A protein surface that mixes nonpolar side chains with carboxylates poses a chemical problem: covering the former releases water favorably, while covering the latter costs hydration that polar partners must repay. The site considered here, on the chaperone NapD from Hyphomicrobiales, was such a surface, built largely of strands with adjoining loops and part of a helix. The binder was an antibody Fv. Every structure and binding effect below was computed, and none was measured.

Target sequence: MMNVCGVLVHARPDRVNSVEAMLAEIPGVETHGQSDNARLVVTIEDTETMSAMDAMSAVNRTDGVVATALVYHEMEPDLDAQTSATEEKPC

Starting binder: VH: QVQLQQSGAELVRPGTSVKISCKASGYTFFFRGMGWVKQRPGHGLEWIGDIHLLLGFANYNEKFKGKATLTADTSSSTAYMQLSSLTSEDSAVYFCATRKKGKDYWGQGTTLTVSS VL: DIQMTQSSSSFSVSLGDRTTITCKASEDKSHDIAWFQQKPGNAPRLLISGNSRLQTGVPSRFSGSGSGKDYTLSITSLQTEDVATYYCQQHYRSRKTFGGGTKLEIK

Predicted starting complex, target first:
Amino acid sequence: MMNVCGVLVHARPDRVNSVEAMLAEIPGVETHGQSDNARLVVTIEDTETMSAMDAMSAVNRTDGVVATALVYHEMEPDLDAQTSATEEKPC
Amino acid sequence: QVQLQQSGAELVRPGTSVKISCKASGYTFFFRGMGWVKQRPGHGLEWIGDIHLLLGFANYNEKFKGKATLTADTSSSTAYMQLSSLTSEDSAVYFCATRKKGKDYWGQGTTLTVSS
Amino acid sequence: DIQMTQSSSSFSVSLGDRTTITCKASEDKSHDIAWFQQKPGNAPRLLISGNSRLQTGVPSRFSGSGSGKDYTLSITSLQTEDVATYYCQQHYRSRKTFGGGTKLEIK
């Protein structure tokens, strides 16, 4: 089982660059760019050292982060999985 | 397993436009987004831009703003790159690429020849 | 815009030797550096991301290091299959820039 989350991170406008650098250091977090409105596009995945949920919490606690919004969540099925897509809580 | 299949080679005239496709199979590009790279012989690799369909934006190399337009179609899992106002400098191989969990996946490349 | 300069366009190196390929950024930023290998007729292949993170299936004789403006890809015990062109790529604030490439050849 593998959680993959797409997250829009709203940063303080004067801190967006430092927030991006700090988020990139969190295990499982990748930054993909910023929008005009001090929003950062990130993906968050499970890693061996940190779950996607713990990484999301670390993102939320990062100095300069104002808010986060989950924009998609996917769990890959097992090898046996003919699993129905199930709505589960994000990461 | 992610596989990226690009549309075939194009031979076009200057001043026209072309649209190159990149179809993802076995998986959706919602995970990462799709990047596009240009390679001319002797000029190395150039990053053109990335598109993030689910997140609603694209990033472009400034050099390619006005030249390239990135779009995607979720229902067919296909990313597109349109190149406009073609000149001989646009003759190149174009790649689409994405990453998933520390592994990269590349299309096979699309050769574009702009010939007067 | 951040430029990435690979100062050598080609190297000739003996099998089994160690070599390094350098890449210099125009600005001192917190770059995310990737290194790619490309053989003629093929798409590039990612070797290193995050400055030093070796990618799945890449031999351990490859390593990356550096900070600030200066970054290196090291190849120990050069093998024949390592003959290729190597590109660095920086990633900062959603902008990506490739270096000009360095071609490795065997003496």
């Amino acid at each position: 089982m593998m959680n993959v989350c797409g997250v829009l991170v709203h940063a303080r406008p004067d801190r967006v660059n430092s927030v991006e650098a700090m988020l990139a250091e969190i295990p499982g977090v990748e930054t993909h760019g910023q929008s005009d409105n001090a929003r950062l596009v990130v993906t968050i995945e499970d890693t061996e050292t940190m779950s996607a949920m713990d990484a999301m919490s670390a993102v939320n606690r990062t100095d300069g982060v104002v808010a986060t919004a989950l924009v998609y969540h996917e769990m890959e099925p097992d090898l046996d999985a003919q699993t129905s897509a199930t709505e589960e809580k994000p990461c | 397993q992610v596989q990226l299949q690009q549309s075939g080679a194009e031979l076009v005239r200057p001043g026209t436009s072309v649209k190159i496709s990149c179809k993802a199979s076995g998986y959706t590009f919602f995970f990462r987004g799709m990047g596009w790279v240009k390679q001319r012989p002797g000029h190395g690799l150039e990053w053109i831009g990335d598109i993030h369909l689910l997140l609603g934006f694209a990033n472009y190399n400034e050099k390619f703003k006005g030249k390239a337009t990135l779009t995607a179609d979720t229902s067919s899992s296909t990313a597109y790159m349109q190149l406009s106002s073609l000149t001989s400098e646009d003759s190149a191989v174009y790649f689409c690429a994405t990453r998933k969990k520390g592994k990269d996946y590349w299309g096979q490349g699309t050769t574009l020849t702009v010939s007067s | 815009d951040i430029q990435m300069t690979q100062s050598s366009s080609s190297f000739s190196v003996s099998l089994g030797d160690r070599t390094t390929i350098t890449c210099k950024a125009s600005e001192d930023k917190s770059h995310d550096i990737a290194w790619f290998q490309q053989k003629p007729g093929n798409a590039p292949r990612l070797l290193i991301s995050g400055n030093s993170r070796l990618q799945t299936g890449v031999p351990s004789r490859f390593s990356g290091s550096g900070s600030g403006k200066d970054y290196t890809l090291s190849i120990t015990s050069l093998q024949t299959e390592d003959v290729a062109t190597y590109y660095c790529q920086q990633h900062y604030r959603s902008r990506k820039t490739f270096g000009g490439g360095t071609k490795l050849e065997i003496k």

Binder residues carry the prefix H: (heavy) or L: (light), target residues carry none, and numbering runs sequentially along each chain. Each variant was compared with the parent sequence, meaning the best design up to that point.

In the starting model, H:Phe31 lay against Val4 and Glu74, H:Leu54 against Tyr72, H:Leu55 against Val41 and Val71, and H:Phe57 against Val41. Salt bridges joined H:Arg32 to Glu45 and H:Lys100 to Glu76.

Changing H:Gly33 to Ser, in CDR-H1, rendered the binder less potent in the prediction. The glycine had no stable contact with the target, and the variant could not be placed reliably. Glycine may have supplied room or an unusual backbone conformation, but the contacts gave no explanation.

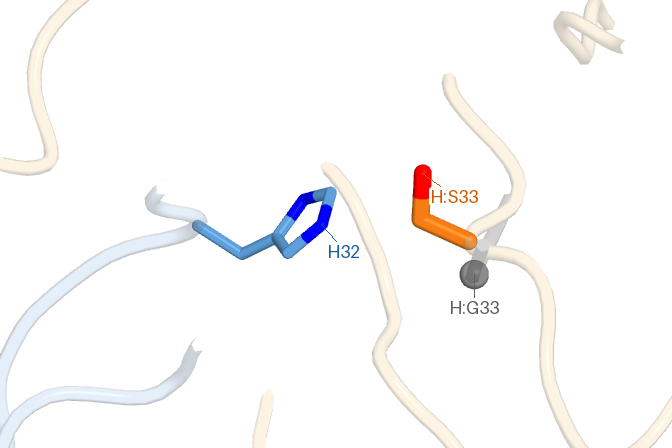
H:Gly33 to Ser near His32, overlaid on the parent's pose, with the old side chain gray, the new one orange and target residues blue. Dashes in these pictures mark polar contacts in a single prediction; the text counts only contacts that most of the models share.

Upon changing L:Arg93 to Tyr, in CDR-L3, the complex was predicted to form less readily. The arginine had only grazed Val16, Asn17 and Gln34. A rigid ring may have fitted this edge poorly, though the variant's pose was too uncertain to tell.

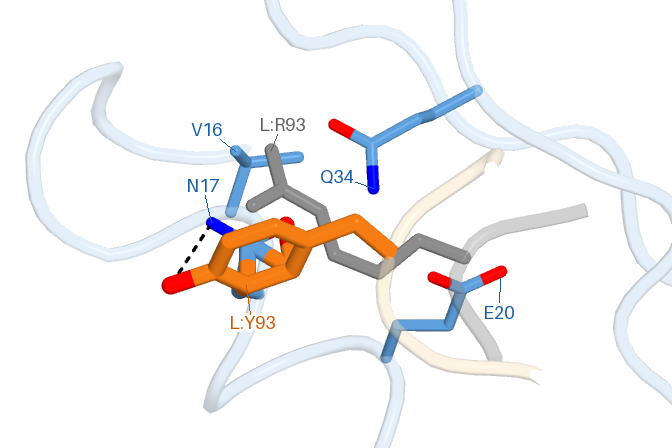
L:Arg93 to Tyr with Val16, Asn17, Glu20 and Gln34.

When H:Phe30 to Ser and H:Lys100 to Arg were introduced, the modelled complex was weaker. The phenylalanine had brushed Tyr72, and the lysine, in CDR-H3, had paired with Glu76. Arginine preserved the charge, yet no dependable pose emerged, and either edit could have been responsible.

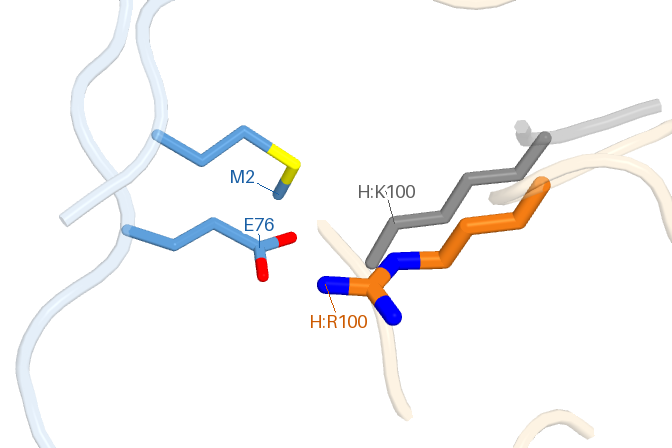
H:Lys100 to Arg with Met2 and Glu76, overlaid on the parent's pose.

Carrying H:Thr28 to Tyr, H:Phe57 to Leu and H:Asn59 to Asp, the antibody was expected to be a weaker binder than the parent sequence. Its placement was unresolved. The threonine and asparagine had only skimmed Glu74 and Gln34, respectively. Losing the ring against Val41, or bringing negative charge to an acidic target, might have hurt.

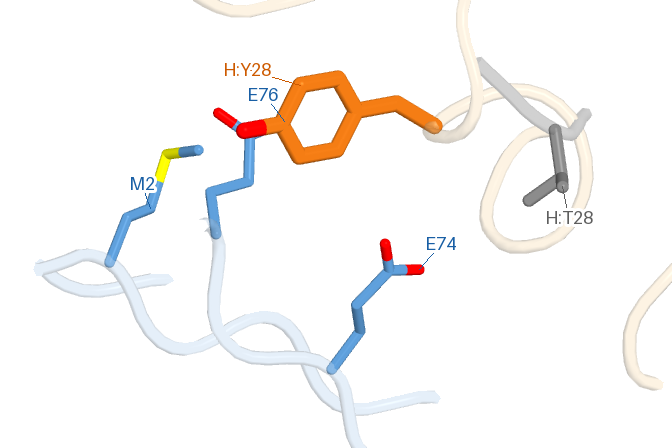
H:Thr28 to Tyr with Met2, Glu74 and Glu76, overlaid on the parent's pose.

The edits H:Asn59 to Tyr and H:Lys101 to Ile compromised predicted affinity. The asparagine had lightly met Gln34, and the lysine Met2 and Glu45. Removing a cation near a carboxylate was a plausible cost, but the variant gave no trustworthy geometry to check.

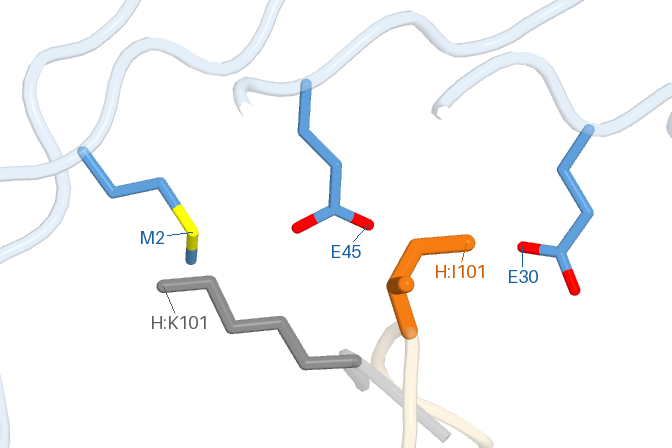
H:Lys101 to Ile with Met2, Glu30 and Glu45.

Changing L:Tyr92 to Leu rendered the binder less potent by computation. The tyrosine had made only glancing contact with Asn17, too little to explain the result, and the variant's orientation remained uncertain.

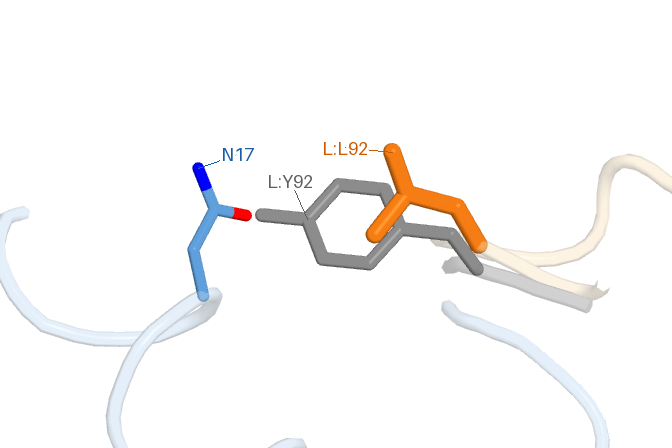
L:Tyr92 to Leu with Asn17, overlaid on the parent's pose.

Upon changing H:Phe30 to Arg and L:Arg93 to Gly, the complex was predicted to form about as readily. H:Arg30 found no lasting partner, while L:Gly93 still brushed Asn17 and Gln34. L:Tyr92 settled against Asn17, but H:Lys100 lost its salt bridge to Glu76. These changes may have offset one another, and the starting design remained the parent sequence.

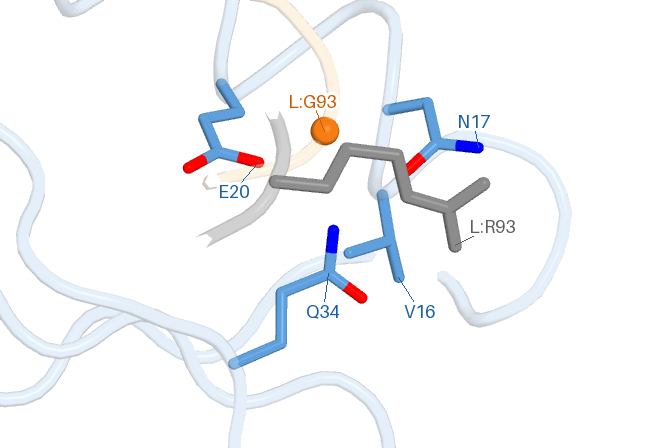
L:Arg93 to Gly with Val16, Asn17, Glu20 and Gln34.

When H:Tyr27 to Arg and L:Arg93 to Lys were introduced, the computed complex was weaker. The tyrosine had sat at the fringe of Glu76, and the arginine near Val16, Asn17 and Gln34. No reliable pose resulted, so adding positive charge near an acid was no guarantee of a useful pairing.

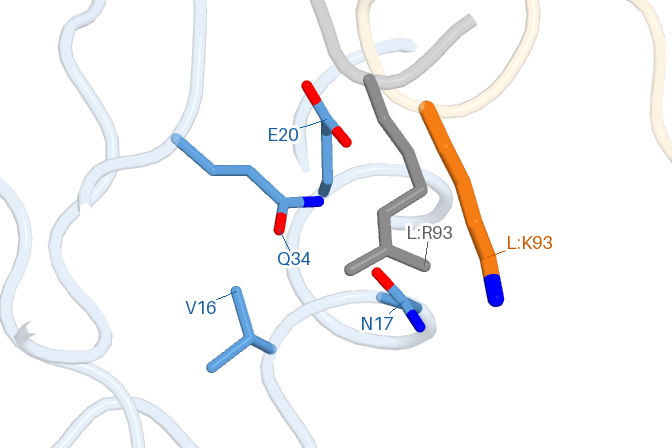
L:Arg93 to Lys with Val16, Asn17, Glu20 and Gln34.

Carrying H:Phe30 to Met, H:His52 to Gln and H:Leu55 to Tyr, the antibody was probably a weaker binder, according to the model. The first two positions had only skirted Tyr72 and His32, whereas the leucine, in CDR-H2, had rested on Val41 and Val71. A hydroxyl among valines could have been costly, but with an unsettled pose and simultaneous edits, this was conjecture.

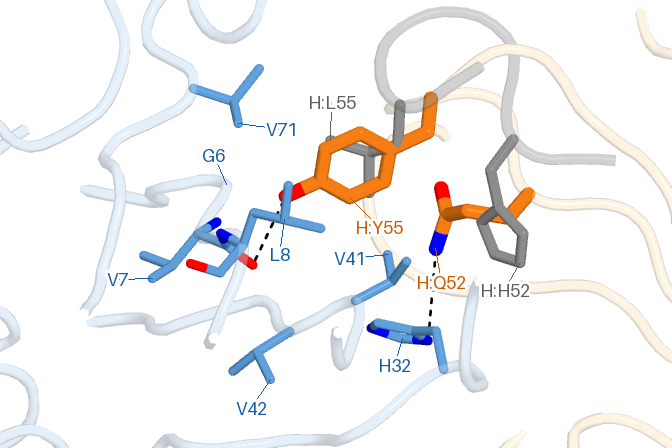
H:Leu55 to Tyr and H:His52 to Gln with Gly6, Val7, Leu8, His32, Val41, Val42 and Val71.

The edits H:Phe31 to Ile, H:Leu54 to Ala and L:Tyr92 to Leu boosted predicted affinity, and all entered the parent sequence. The pose shifted. H:Ile31 kept the contacts with Val4 and Glu74, added Tyr72 and Glu76, and made a backbone hydrogen bond to Tyr72. H:Ala54 still lay against Tyr72, while L:Leu92 just reached Ala21.

Elsewhere, H:Thr28 met Glu76, H:Leu55 reached Gly6 and H:His52 hydrogen-bonded to His32, although the H:Lys100 salt bridge was lost. Smaller side chains may have let the heavy chain seat more closely on the strands. No single edit could be credited, and L:Leu92 alone had been unfavorable.

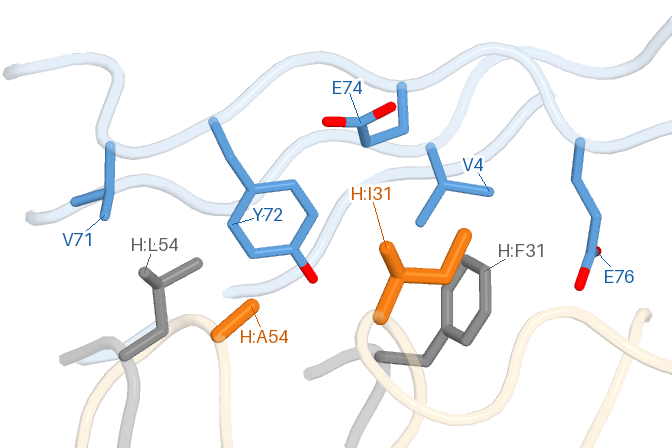
H:Phe31 to Ile and H:Leu54 to Ala with Val4, Val71, Tyr72, Glu74 and Glu76.

Changing H:Leu55 to Phe rendered the binder more potent in the prediction, and the edit was kept. The ring retained leucine's contacts with Gly6, Val41, Val71 and Tyr72 and extended to Val7 and Leu8. Because Gly6 has no side chain, it probably left room for a broad nonpolar group. That packing apparently outweighed the loss of the H:His52 hydrogen bond. The earlier tyrosine here had come with other edits and a different parent, so it was no clean test of the hydroxyl.

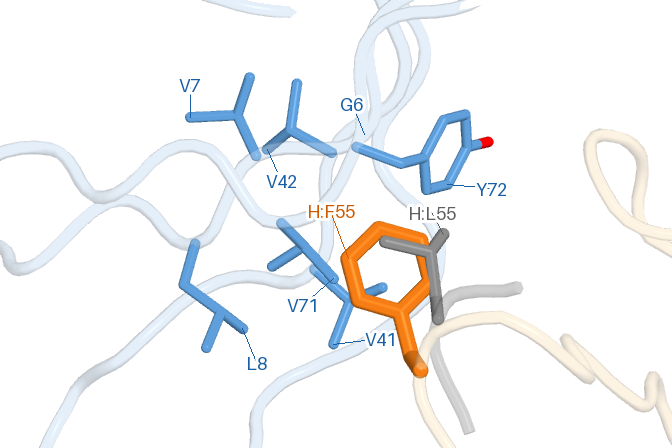
H:Leu55 to Phe with Gly6, Val7, Leu8, Val41, Val42, Val71 and Tyr72.

Upon changing H:His52 to Tyr and L:Ser94 to Leu, the complex was predicted to form far less readily. Both original residues had lain against His32. The tyrosine added hydrogen bonds to it, and the leucine moved to Gly33 and Gln34. Meanwhile H:Thr28 gained contact with Glu74 but lost its backbone hydrogen bond to Glu76, H:Phe30 left Glu74, and H:Ile31 left Glu76. Extra bulk around His32 may have levered CDR-H1 out of position.

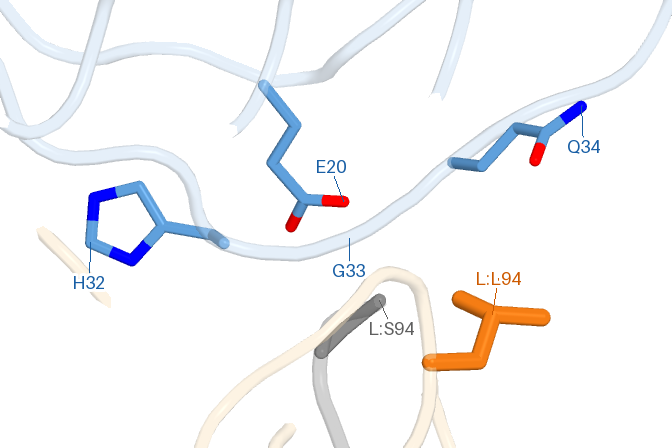
L:Ser94 to Leu with Glu20, His32, Gly33 and Gln34.

When the reversion H:Ile31 to Phe was introduced, the modelled complex was weaker. Phenylalanine kept Tyr72, including the backbone hydrogen bond, and Glu74, but lost Val4 and Glu76. H:Phe30 also left Glu74, and a new hydrogen bond from L:His91 to Glu20 did not compensate. This isolated edit suggested that compact, branched isoleucine fitted better in this pose.

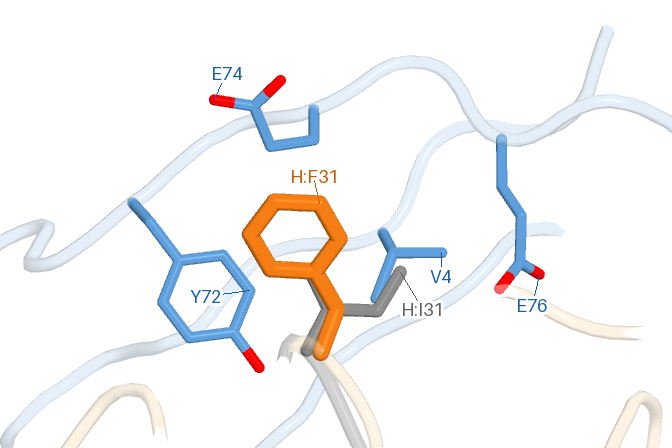
H:Ile31 to Phe with Val4, Tyr72, Glu74 and Glu76.

Carrying H:Thr28 to Ile and H:Lys101 to Arg, the antibody was expected to be a stronger binder, and it became the parent sequence. The lysine had contacted Met2, bridged to Asp78 and made a backbone hydrogen bond to Glu45. Arginine gave up that last bond but bridged both Glu76 and Asp78 and hydrogen-bonded to the Pro77 backbone, as suits a guanidinium group with several donors.

H:Ile28 lost threonine's backbone hydrogen bond to Glu76 and only grazed Met75 and Glu76. H:Phe30 gained Tyr72, while H:Arg99 lost a salt bridge to Glu30. The arginine at H:101 was the likelier contributor, though it was never tested alone.

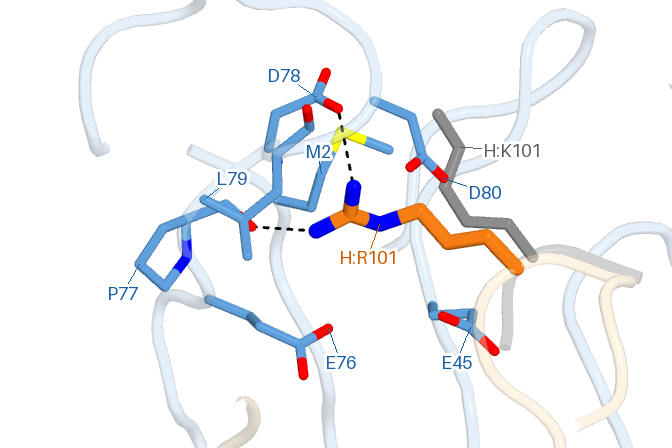
H:Lys101 to Arg with Met2, Glu45, Glu76, Pro77, Asp78, Leu79 and Asp80.

The edits L:Ser94 to Thr and L:Lys96 to Arg compromised predicted affinity. In the current parent, the serine hydrogen-bonded to Glu20, Thr31 and the backbone from Thr31 to Gly33. Threonine lost this network and merely rested on Gly33, perhaps because its methyl group misdirected the hydroxyl. L:Arg96 brushed His32, where lysine had made no stable contact, and may also have contributed.

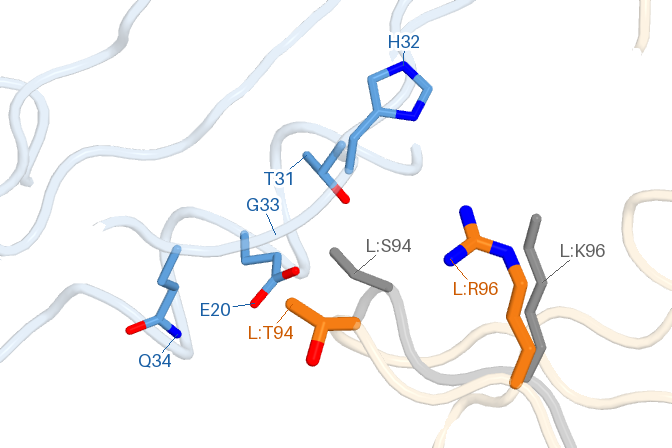
L:Ser94 to Thr and L:Lys96 to Arg with Glu20, Thr31, His32, Gly33 and Gln34.

Changing H:Gly33 to Ser, H:Arg99 to Lys and L:Arg93 to Gly rendered the binder far less potent by computation. H:Ser33, like the glycine, found no partner. H:Lys99 formed a salt bridge to Glu30 that the arginine lacked, and L:Gly93 replaced packing on Glu20 with a backbone hydrogen bond. However, packing was lost between H:Ile31 and Glu76, H:Phe57 and Gly33, and H:Arg101 and Asp78. The serine was a suspect, having been unfavorable alone in the starting design.

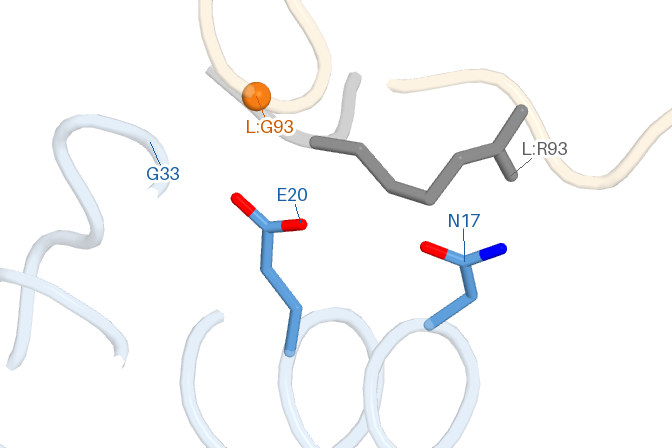
L:Arg93 to Gly with Asn17, Glu20 and Gly33.

The best design overall therefore carried H:Ile28, H:Ile31, H:Ala54, H:Phe55, H:Arg101 and L:Leu92. It was predicted to bind far better than the start, with a confidently modelled interface.

Final binder: VH: QVQLQQSGAELVRPGTSVKISCKASGYIFFIRGMGWVKQRPGHGLEWIGDIHLAFGFANYNEKFKGKATLTADTSSSTAYMQLSSLTSEDSAVYFCATRKRGKDYWGQGTTLTVSS VL: DIQMTQSSSSFSVSLGDRTTITCKASEDKSHDIAWFQQKPGNAPRLLISGNSRLQTGVPSRFSGSGSGKDYTLSITSLQTEDVATYYCQQHLRSRKTFGGGTKLEIK

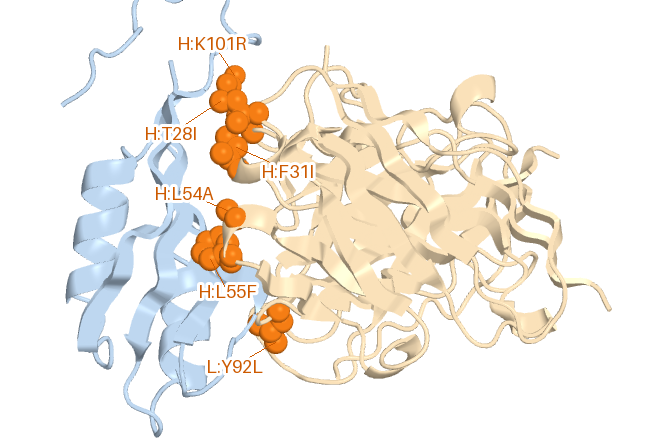
The whole final complex, with the target pale blue, the binder pale orange and side chains that differ from the start as orange spheres.

On the nonpolar strands, the predictions favored phenylalanine at H:55 over Gly6, Leu8 and the neighboring valines, and branched isoleucine at H:31 between Val4 and Tyr72. The rings of H:Phe30 and H:Phe57 flanked them, and alanine sufficed at H:54. At the acidic edge, the favored design placed H:Arg32 against Glu45 and Glu76, and H:Arg101 against Glu76 and Asp78. Beside Glu20 and the stretch from Thr31 to Gly33, it kept the small hydroxyl side chain of L:Ser94, with H:His52 and H:Asn59 engaging His32.

The predictions disfavored serine at H:33, a ring at H:31 in the shifted pose and, with less certainty because the edits came in pairs, added bulk around His32. They also argued against gaining a peripheral hydrogen bond or salt bridge at the expense of the heavy chain's packing.